# Editing a nanobody against cold shock-like protein CspD

The nanobody covered a face of cold shock-like protein CspD where β-strands displayed exposed aromatic side chains, bordered by lysines and an aspartate. All structures here were generated by a model, and the effects on binding were predicted from those interfaces, not measured.

Target sequence: MEVGIVKWFNNAKGFGFITSDSYEGDIFAHFSVIEGEGYRSLKMGQKVHFEFTHGDKGASAVRIVPITE

Starting nanobody (VHH): QVQLVESGGGLVQAGGSLRLSCAASGRTSNIIAMGWYRQAPGKQRELVAAIFVYGIIIYGDFVKGRFTISRGNAKNTVYLQMNSLSVEDTAVYYCAAITVFPSRDPDNLYEVYDYWGQGTQVTVSS

Modelled complex:
């Protein structure tokens, strides 16, 4: 799992983007890949663990685990 | 601005199939998702299917494997293959697109806009 920071997240639409030192560019984040029953939303600046894949259109998270420190 | 043009609606017998198409034109480079919503008279508009340019596909719970959304080879075109139709699928089907732009406001990084087509009627007869 990589560590990232939420760049922005639109809670009404259920998506946003993550940044990480291990990847140049934004990583797409959809609420459907966020783990946890009560935490299907993210906030700007929030730290997460995540896994992602590369596609022709960019990087997309396939698993997001919020960090609650 | 994004313009969306739907096609493929019409009358079909229960158990039949239809294929809806939607083509986007205009400022399409910022589209991150396209999809379909539907609205029957007296009901709320509900998600049918959406496909993100990143590959994530979402279906409404009522679809239950009967519909398939896909992207066409043509730029900014999506299809909805609708199989095993029932009278409960009768509704106006709207194509939708979501765009994301950098904001001009220094306090906001991105702006999100929805665009909608005019809708195409799907009528399923028993």
């Amino acid at each position: 799992m990589e560590v990232g920071i939420v760049k922005w997240f639109n809670n009404a639409k259920g998506f946003g983007f993550i940044t990480s030192d291990s990847y140049e560019g934004d990583i797409f984040a959809h609420f459907s890949v966020i783990e946890g029953e009560g935490y299907r939303s993210l906030k700007m600046g929030q730290k997460v663990h995540f896994e992602f894949t590369h596609g022709d259109k960019g990087a997309s998270a396939v698993r997001i685990v919020p960090i609650t420190e | 601005q994004v313009q969306l043009v739907e096609s493929g609606g019409g009358l079909v017998q229960a158990g039949g199939s239809l294929r809806l198409s939607c083509a986007a034109s205009g400022r399409t480079s910022n589209i991150i998702a396209m999809g379909w919503y539907r609205q029957a008279p007296g009901k709320q508009r509900e998600l049918v299917a959406a496909i993100f340019v990143y590959g994530i596909i979402i279906y409404g719970d009522f679809v239950k494997g009967r519909f398939t959304i896909s992207r066409g080879n043509a730029k900014n075109t999506v299809y909805l293959q609708m199989n095993s139709l029932s009278v409960e699928d009768t509704a106006v089907y709207y194509c939708a697109a979501i765009t994301v732009f950098p904001s001009r406001d220094p306090d906001n990084l991105y702006e999100v806009y929805d665009y909608w087509g005019q809708g195409t009627q799907v009528t399923v007869s028993s």

Numbering is sequential along each chain and follows no antibody scheme. At the start, the nanobody's CDR2 lay over target F15, F17, F28 and H30 and reached K57 and S60. CDR3 covered target K7, W8, K13, F15 and D26, while CDR1 touched target F15. Each design made one edit to the current lead, the best nanobody up to that point, and was compared with it.

## Design 1: Y to M at position 54

Changing Y to M at position 54 reduced predicted binding, and the edit was dropped. In CDR2, Y54 had rested against target F17, F28, K57 and S60. The methionine variant could not be placed reliably, so its contacts were unknown. A flexible chain may have filled this site less well than a flat ring.

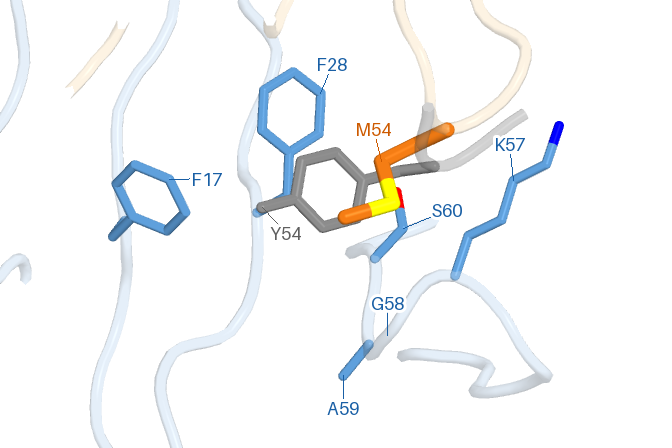
Y to M at position 54, with the old side chain in gray, the new one in orange and target residues, including F17, F28, K57 and S60, in blue. The close-ups each come from a single predicted structure, whose polar contacts are dashed; the discussion ignores those that don't recur across predictions.

## Design 2: F to L at position 52

With F to L at position 52, the modelled interface deteriorated sharply, so phenylalanine stayed. This CDR2 ring had sat among target F15, F28 and H30, and no dependable pose emerged with leucine. Since leucine is also hydrophobic, the aromatic cluster probably called for a broad ring as well.

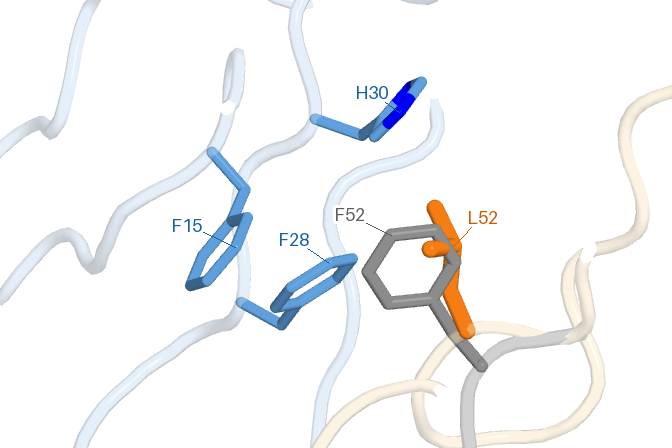
F to L at position 52 near target F15, F28 and H30, with the variant laid onto the earlier pose.

## Design 3: Y to A at position 54

Predicted binding was reduced by Y to A at position 54, and the starting nanobody remained the current lead. The variant's placement was uncertain, but a methyl group could hardly have covered the surface that tyrosine met on target F17, F28, K57 and S60.

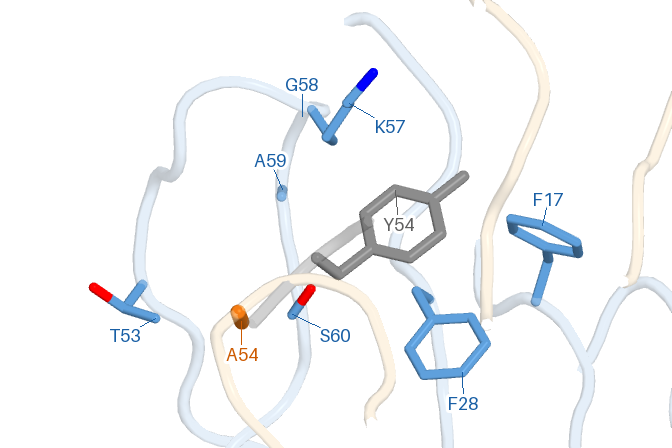
Y to A at position 54, with target residues including F17, F28, K57 and S60.

## Design 4: V to H at position 112

V to H at position 112 greatly reduced predicted binding and was discarded. In CDR3, V112 had nestled between target W8, K13 and F15. The model gave no trustworthy arrangement for the histidine variant, whose larger, more polar side chain may have fitted poorly in that niche.

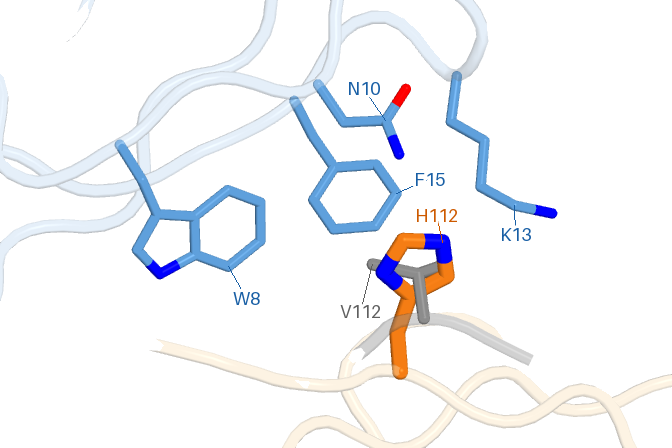
V to H at position 112 beside target W8, N10, K13 and F15.

## Design 5: D to T at position 114

The modelled interface deteriorated severely after D to T at position 114, and aspartate was retained. This CDR3 residue had formed a salt bridge with target K13. The variant had no reliable pose, and the loss of the negative charge was a likely cause.

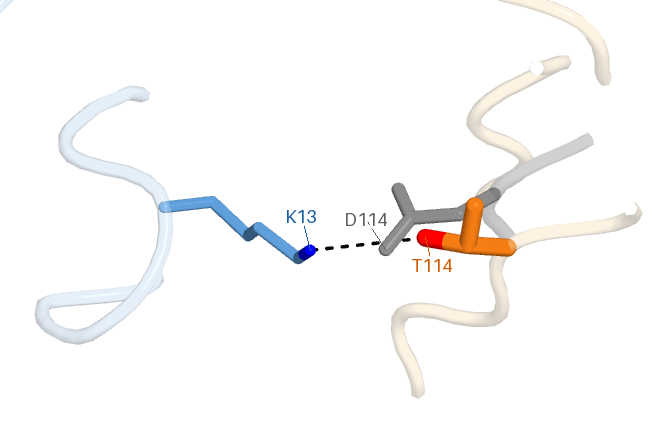
D to T at position 114 beside target K13.

## Design 6: L to P at position 109

L to P at position 109 improved the modelled interface, and this design became the current lead. In CDR3, leucine had touched only target K7, whereas proline also reached target W8 and M44. The neighbouring nanobody Y110 gained contact with target F17 but lost its hydrogen bond to target K7. Proline restricts the backbone and may have held the loop in a shape that suited the aromatic surface.

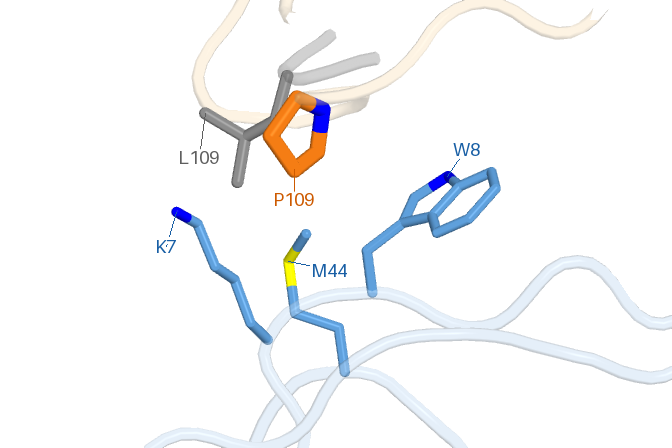
L to P at position 109 with target K7, W8 and M44.

## Design 7: Y to F at position 54

After Y to F at position 54, predicted binding was essentially unchanged, and the current lead kept tyrosine. Both rings lay against target F28, K57 and S60, and phenylalanine also touched target G58. In this setting the hydroxyl appeared to bring little net benefit or cost.

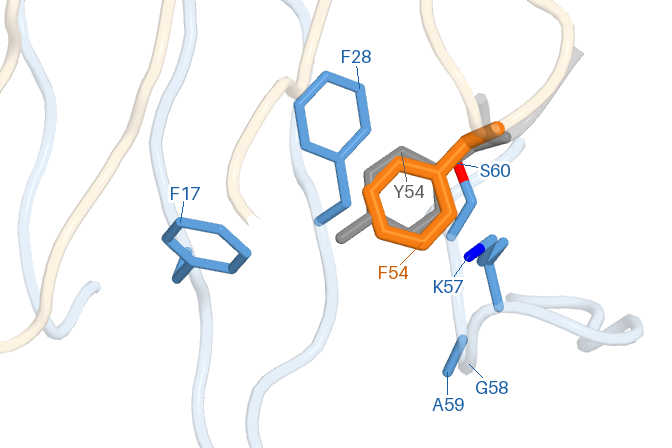
Y to F at position 54, with target residues including F28, K57, G58 and S60.

## Design 8: S to F at position 29

S to F at position 29 left predicted binding about the same and was not carried forward. Neither residue at this CDR1 position made lasting contact with CspD, so the added ring apparently had nothing on the target to lie against.

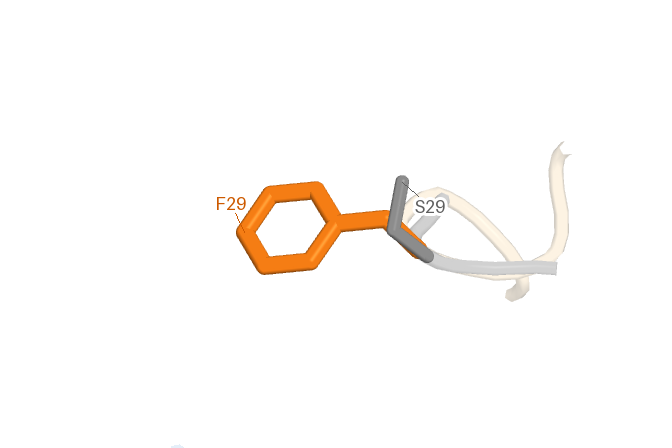
S to F at position 29, with no target residue close enough to be drawn.

## Design 9: I to E at position 31

The modelled interface held roughly steady with I to E at position 31, and the current lead stood. Neither isoleucine nor glutamate consistently reached the target from this part of CDR1, which probably explained why exchanging a hydrophobic side chain for a charged one mattered so little.

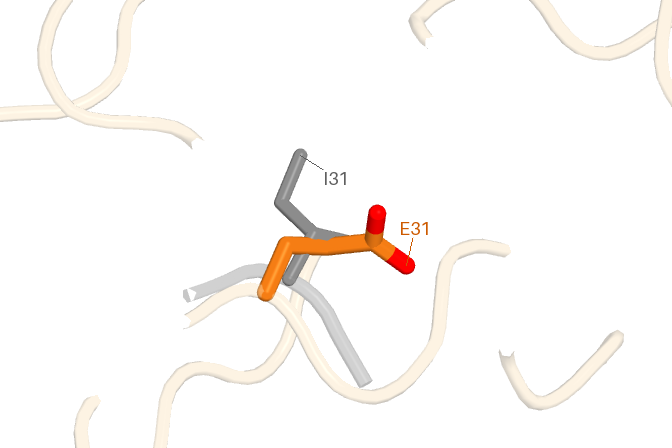
I to E at position 31, with no target residue near enough to appear.

## Design 10: F to W at position 52

Predicted binding was improved by F to W at position 52, which joined P109 in the current lead. Tryptophan preserved the contacts with target F15, F28 and H30 and added a hydrogen bond to that histidine. Its larger ring system and NH donor plausibly suited an aromatic cluster with a polar member.

Nearby CDR2 contacts shifted too. Nanobody V53 moved from target K57 to target F28, nanobody Y54 lost target K57, and nanobody I56 lost target F28.

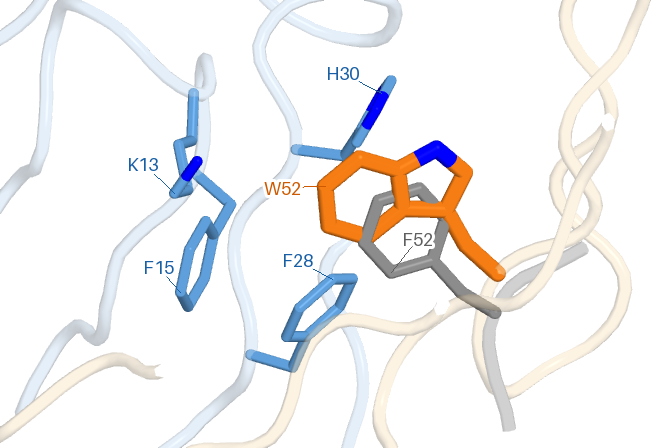
F to W at position 52 among target K13, F15, F28 and H30.

## Design 11: D to S at position 107

D to S at position 107 made the modelled interface deteriorate markedly and was rejected. In CDR3, D107 had only grazed target M44, and the serine variant could not be positioned with confidence. So faint a contact did not explain so large a loss.

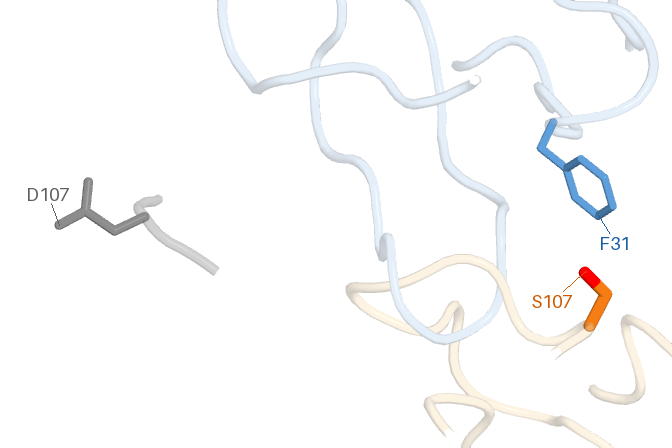
D to S at position 107 near target F31, with the variant superimposed on the earlier pose.

## Design 12: I to Q at position 98

With I to Q at position 98, predicted binding was reduced, so isoleucine stayed. Both residues at this CDR3 position leaned on target K13, and nanobody Y54 gained a contact with target G55. The contacts offered no clear cause, though a polar amide may have been a poorer partner for the lysine's hydrocarbon stem.

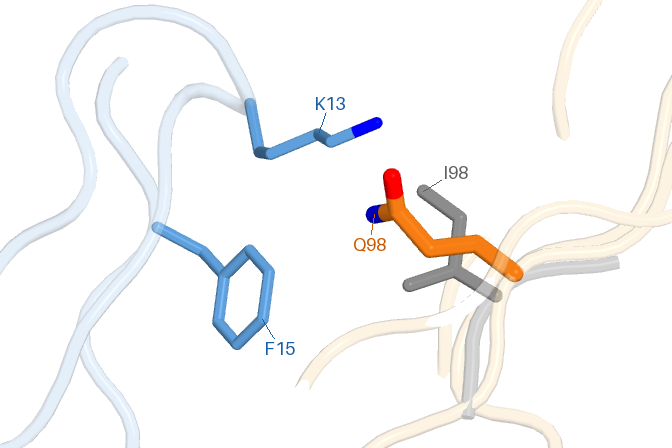
I to Q at position 98 beside target K13 and F15.

## Design 13: V to M at position 100

The modelled interface deteriorated with V to M at position 100, and the edit was set aside. Like valine, methionine met target F15 and F17 from CDR3, but contacts changed elsewhere. Nanobody V53 traded target F28 for K57, nanobody Y54 traded target S60 for F17 and K57, and nanobody P109 lost target K7. The longer side chain may have disturbed the seating of both loops.

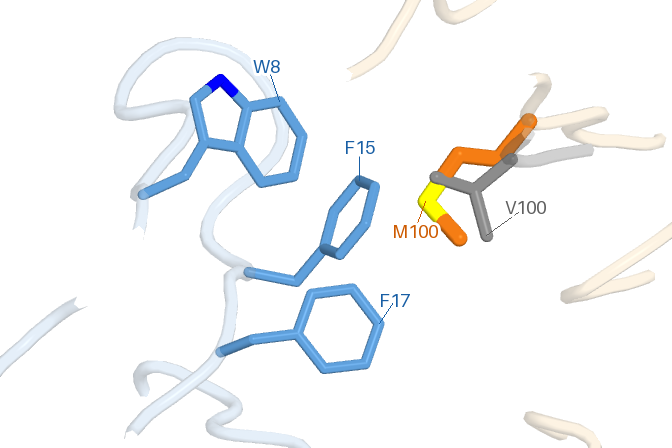
V to M at position 100 with target W8, F15 and F17.

## Design 14: D to N at position 114

D to N at position 114 strongly reduced predicted binding and was not kept. The salt bridge to target K13 became a hydrogen bond, and nanobody P109 lost contact with target K7. Asparagine is close to aspartate in size and shape but neutral, which pointed to charge as the important property.

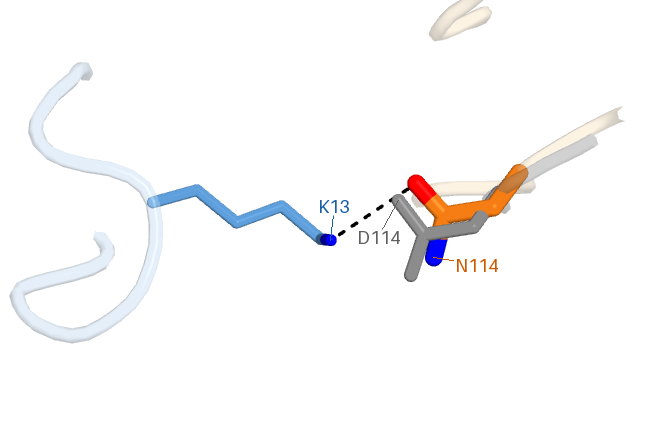
D to N at position 114 beside target K13.

## Design 15: D to I at position 107

Predicted binding was much reduced by D to I at position 107, leaving the current lead as it was. Aspartate's marginal contact with target M44 again offered little explanation, and the variant had no convincing pose. Since both a small polar residue and a hydrophobic one fared badly, aspartate may have supported the shape of CDR3 or supplied a useful charge.

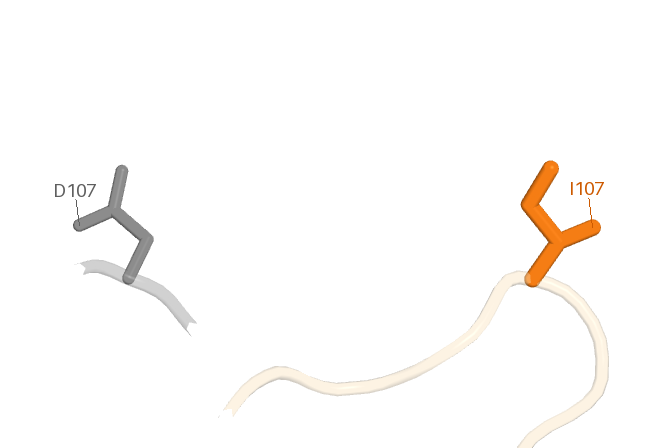
D to I at position 107, with the variant laid onto the earlier pose and no target residue close enough to be drawn.

## Design 16: Y to L at position 110

Following Y to L at position 110, the modelled interface deteriorated greatly, and tyrosine was retained. This CDR3 residue had pressed against target K7, W8 and F17 and formed a hydrogen bond with target D26. The leucine variant's position was unresolved. Lacking both ring and hydroxyl, leucine probably could not serve the aromatic patch and its polar edge together.

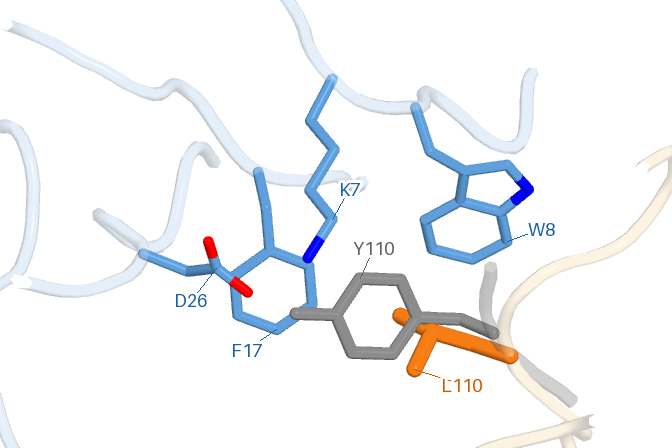
Y to L at position 110 among target K7, W8, F17 and D26.

## Design 17: D to I at position 114

D to I at position 114 reduced predicted binding steeply and was dropped. No reliable pose was found, and isoleucine has no means of replacing the salt bridge to target K13. Together with threonine and asparagine, it suggested a need for negative charge here.

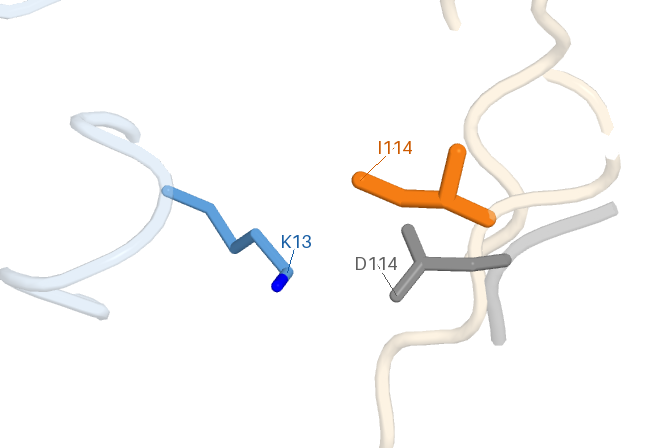
D to I at position 114 beside target K13.

## Design 18: Y to F at position 54

Y to F at position 54, now made alongside W52, improved predicted binding and entered the current lead. Tyrosine had lain against target G58, A59 and S60, with a hydrogen bond to the G58 backbone. Phenylalanine gave up that bond, kept the packing and also reached target F28 and K57.

The same edit had been neutral in design 7, and the only sequence difference was the nanobody's W52. Tryptophan had probably altered how CDR2 sat, so that a ring without a hydroxyl now fitted better.

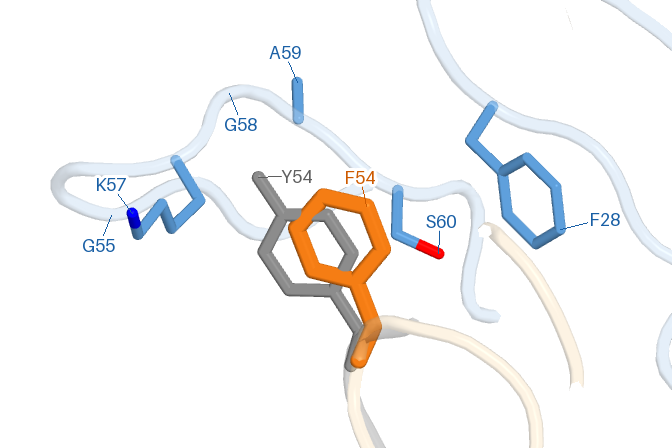
Y to F at position 54, with target residues including F28, K57, G58, A59 and S60.

## Design 19: D to S at position 107

When D to S at position 107 was made alongside F54, predicted binding was greatly reduced, and aspartate stayed. It had only brushed target M44, and serine made no persistent contact with CspD. As in design 11, the contacts left the size of the loss unexplained.

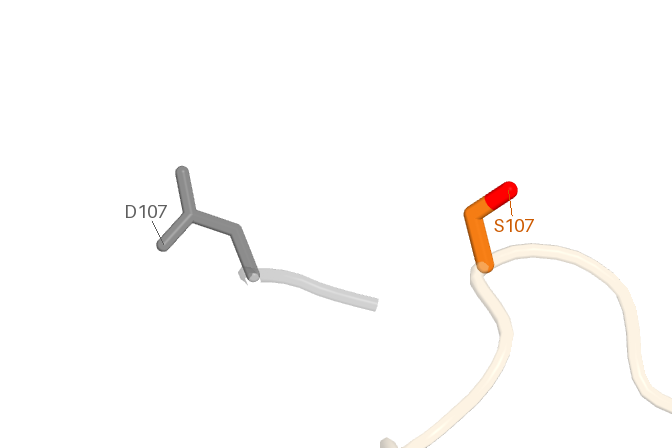
D to S at position 107, with the old binder laid onto the new pose and no target residue close enough to be drawn.

## The final nanobody

Design 18 was the best overall, carrying L to P at position 109, F to W at position 52 and Y to F at position 54. Its predicted binding was greatly improved over the start, and its interface was modelled with moderate confidence.

Final sequence: QVQLVESGGGLVQAGGSLRLSCAASGRTSNIIAMGWYRQAPGKQRELVAAIWVFGIIIYGDFVKGRFTISRGNAKNTVYLQMNSLSVEDTAVYYCAAITVFPSRDPDNPYEVYDYWGQGTQVTVSS

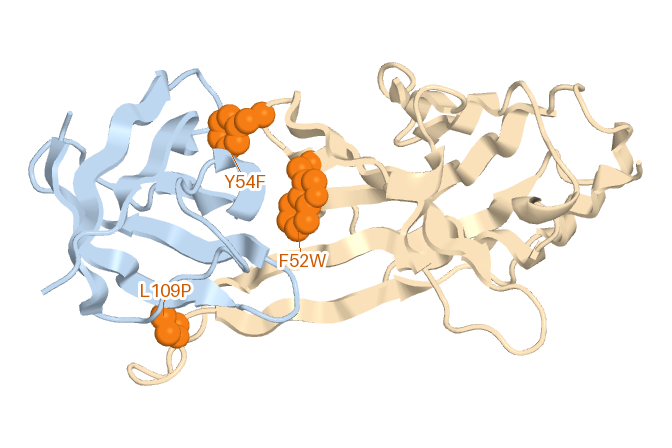
The whole final complex, with CspD in pale blue, the nanobody in pale orange and the side chains that differ from the start as orange spheres.

## What the predictions favored against CspD

In CDR2, the predictions favored aromatic rings. Tryptophan did best at position 52, covering target F15, F28 and H30 and forming a hydrogen bond to the histidine. With it in place, phenylalanine did best at position 54, between target F28 and the stretch from K57 to S60.

In CDR3, they favored proline at 109 against target W8, tyrosine at 110 spanning target K7, W8, F17 and D26, and compact valines at 100 and 112 on target F15. Aspartate at 114, paired with target K13, far outperformed every neutral replacement tried. Isoleucine at 98 and especially aspartate at 107 were also preferred, although their contacts did not show why.

The edits at CDR1 positions 29 and 31, which lacked steady contact with the target, offered no predicted gain. The changes to avoid were removing the rings at 52, 54 or 110, putting bulkier residues at 100 or 112, making 98 polar, and giving up the aspartate at 107 or 114.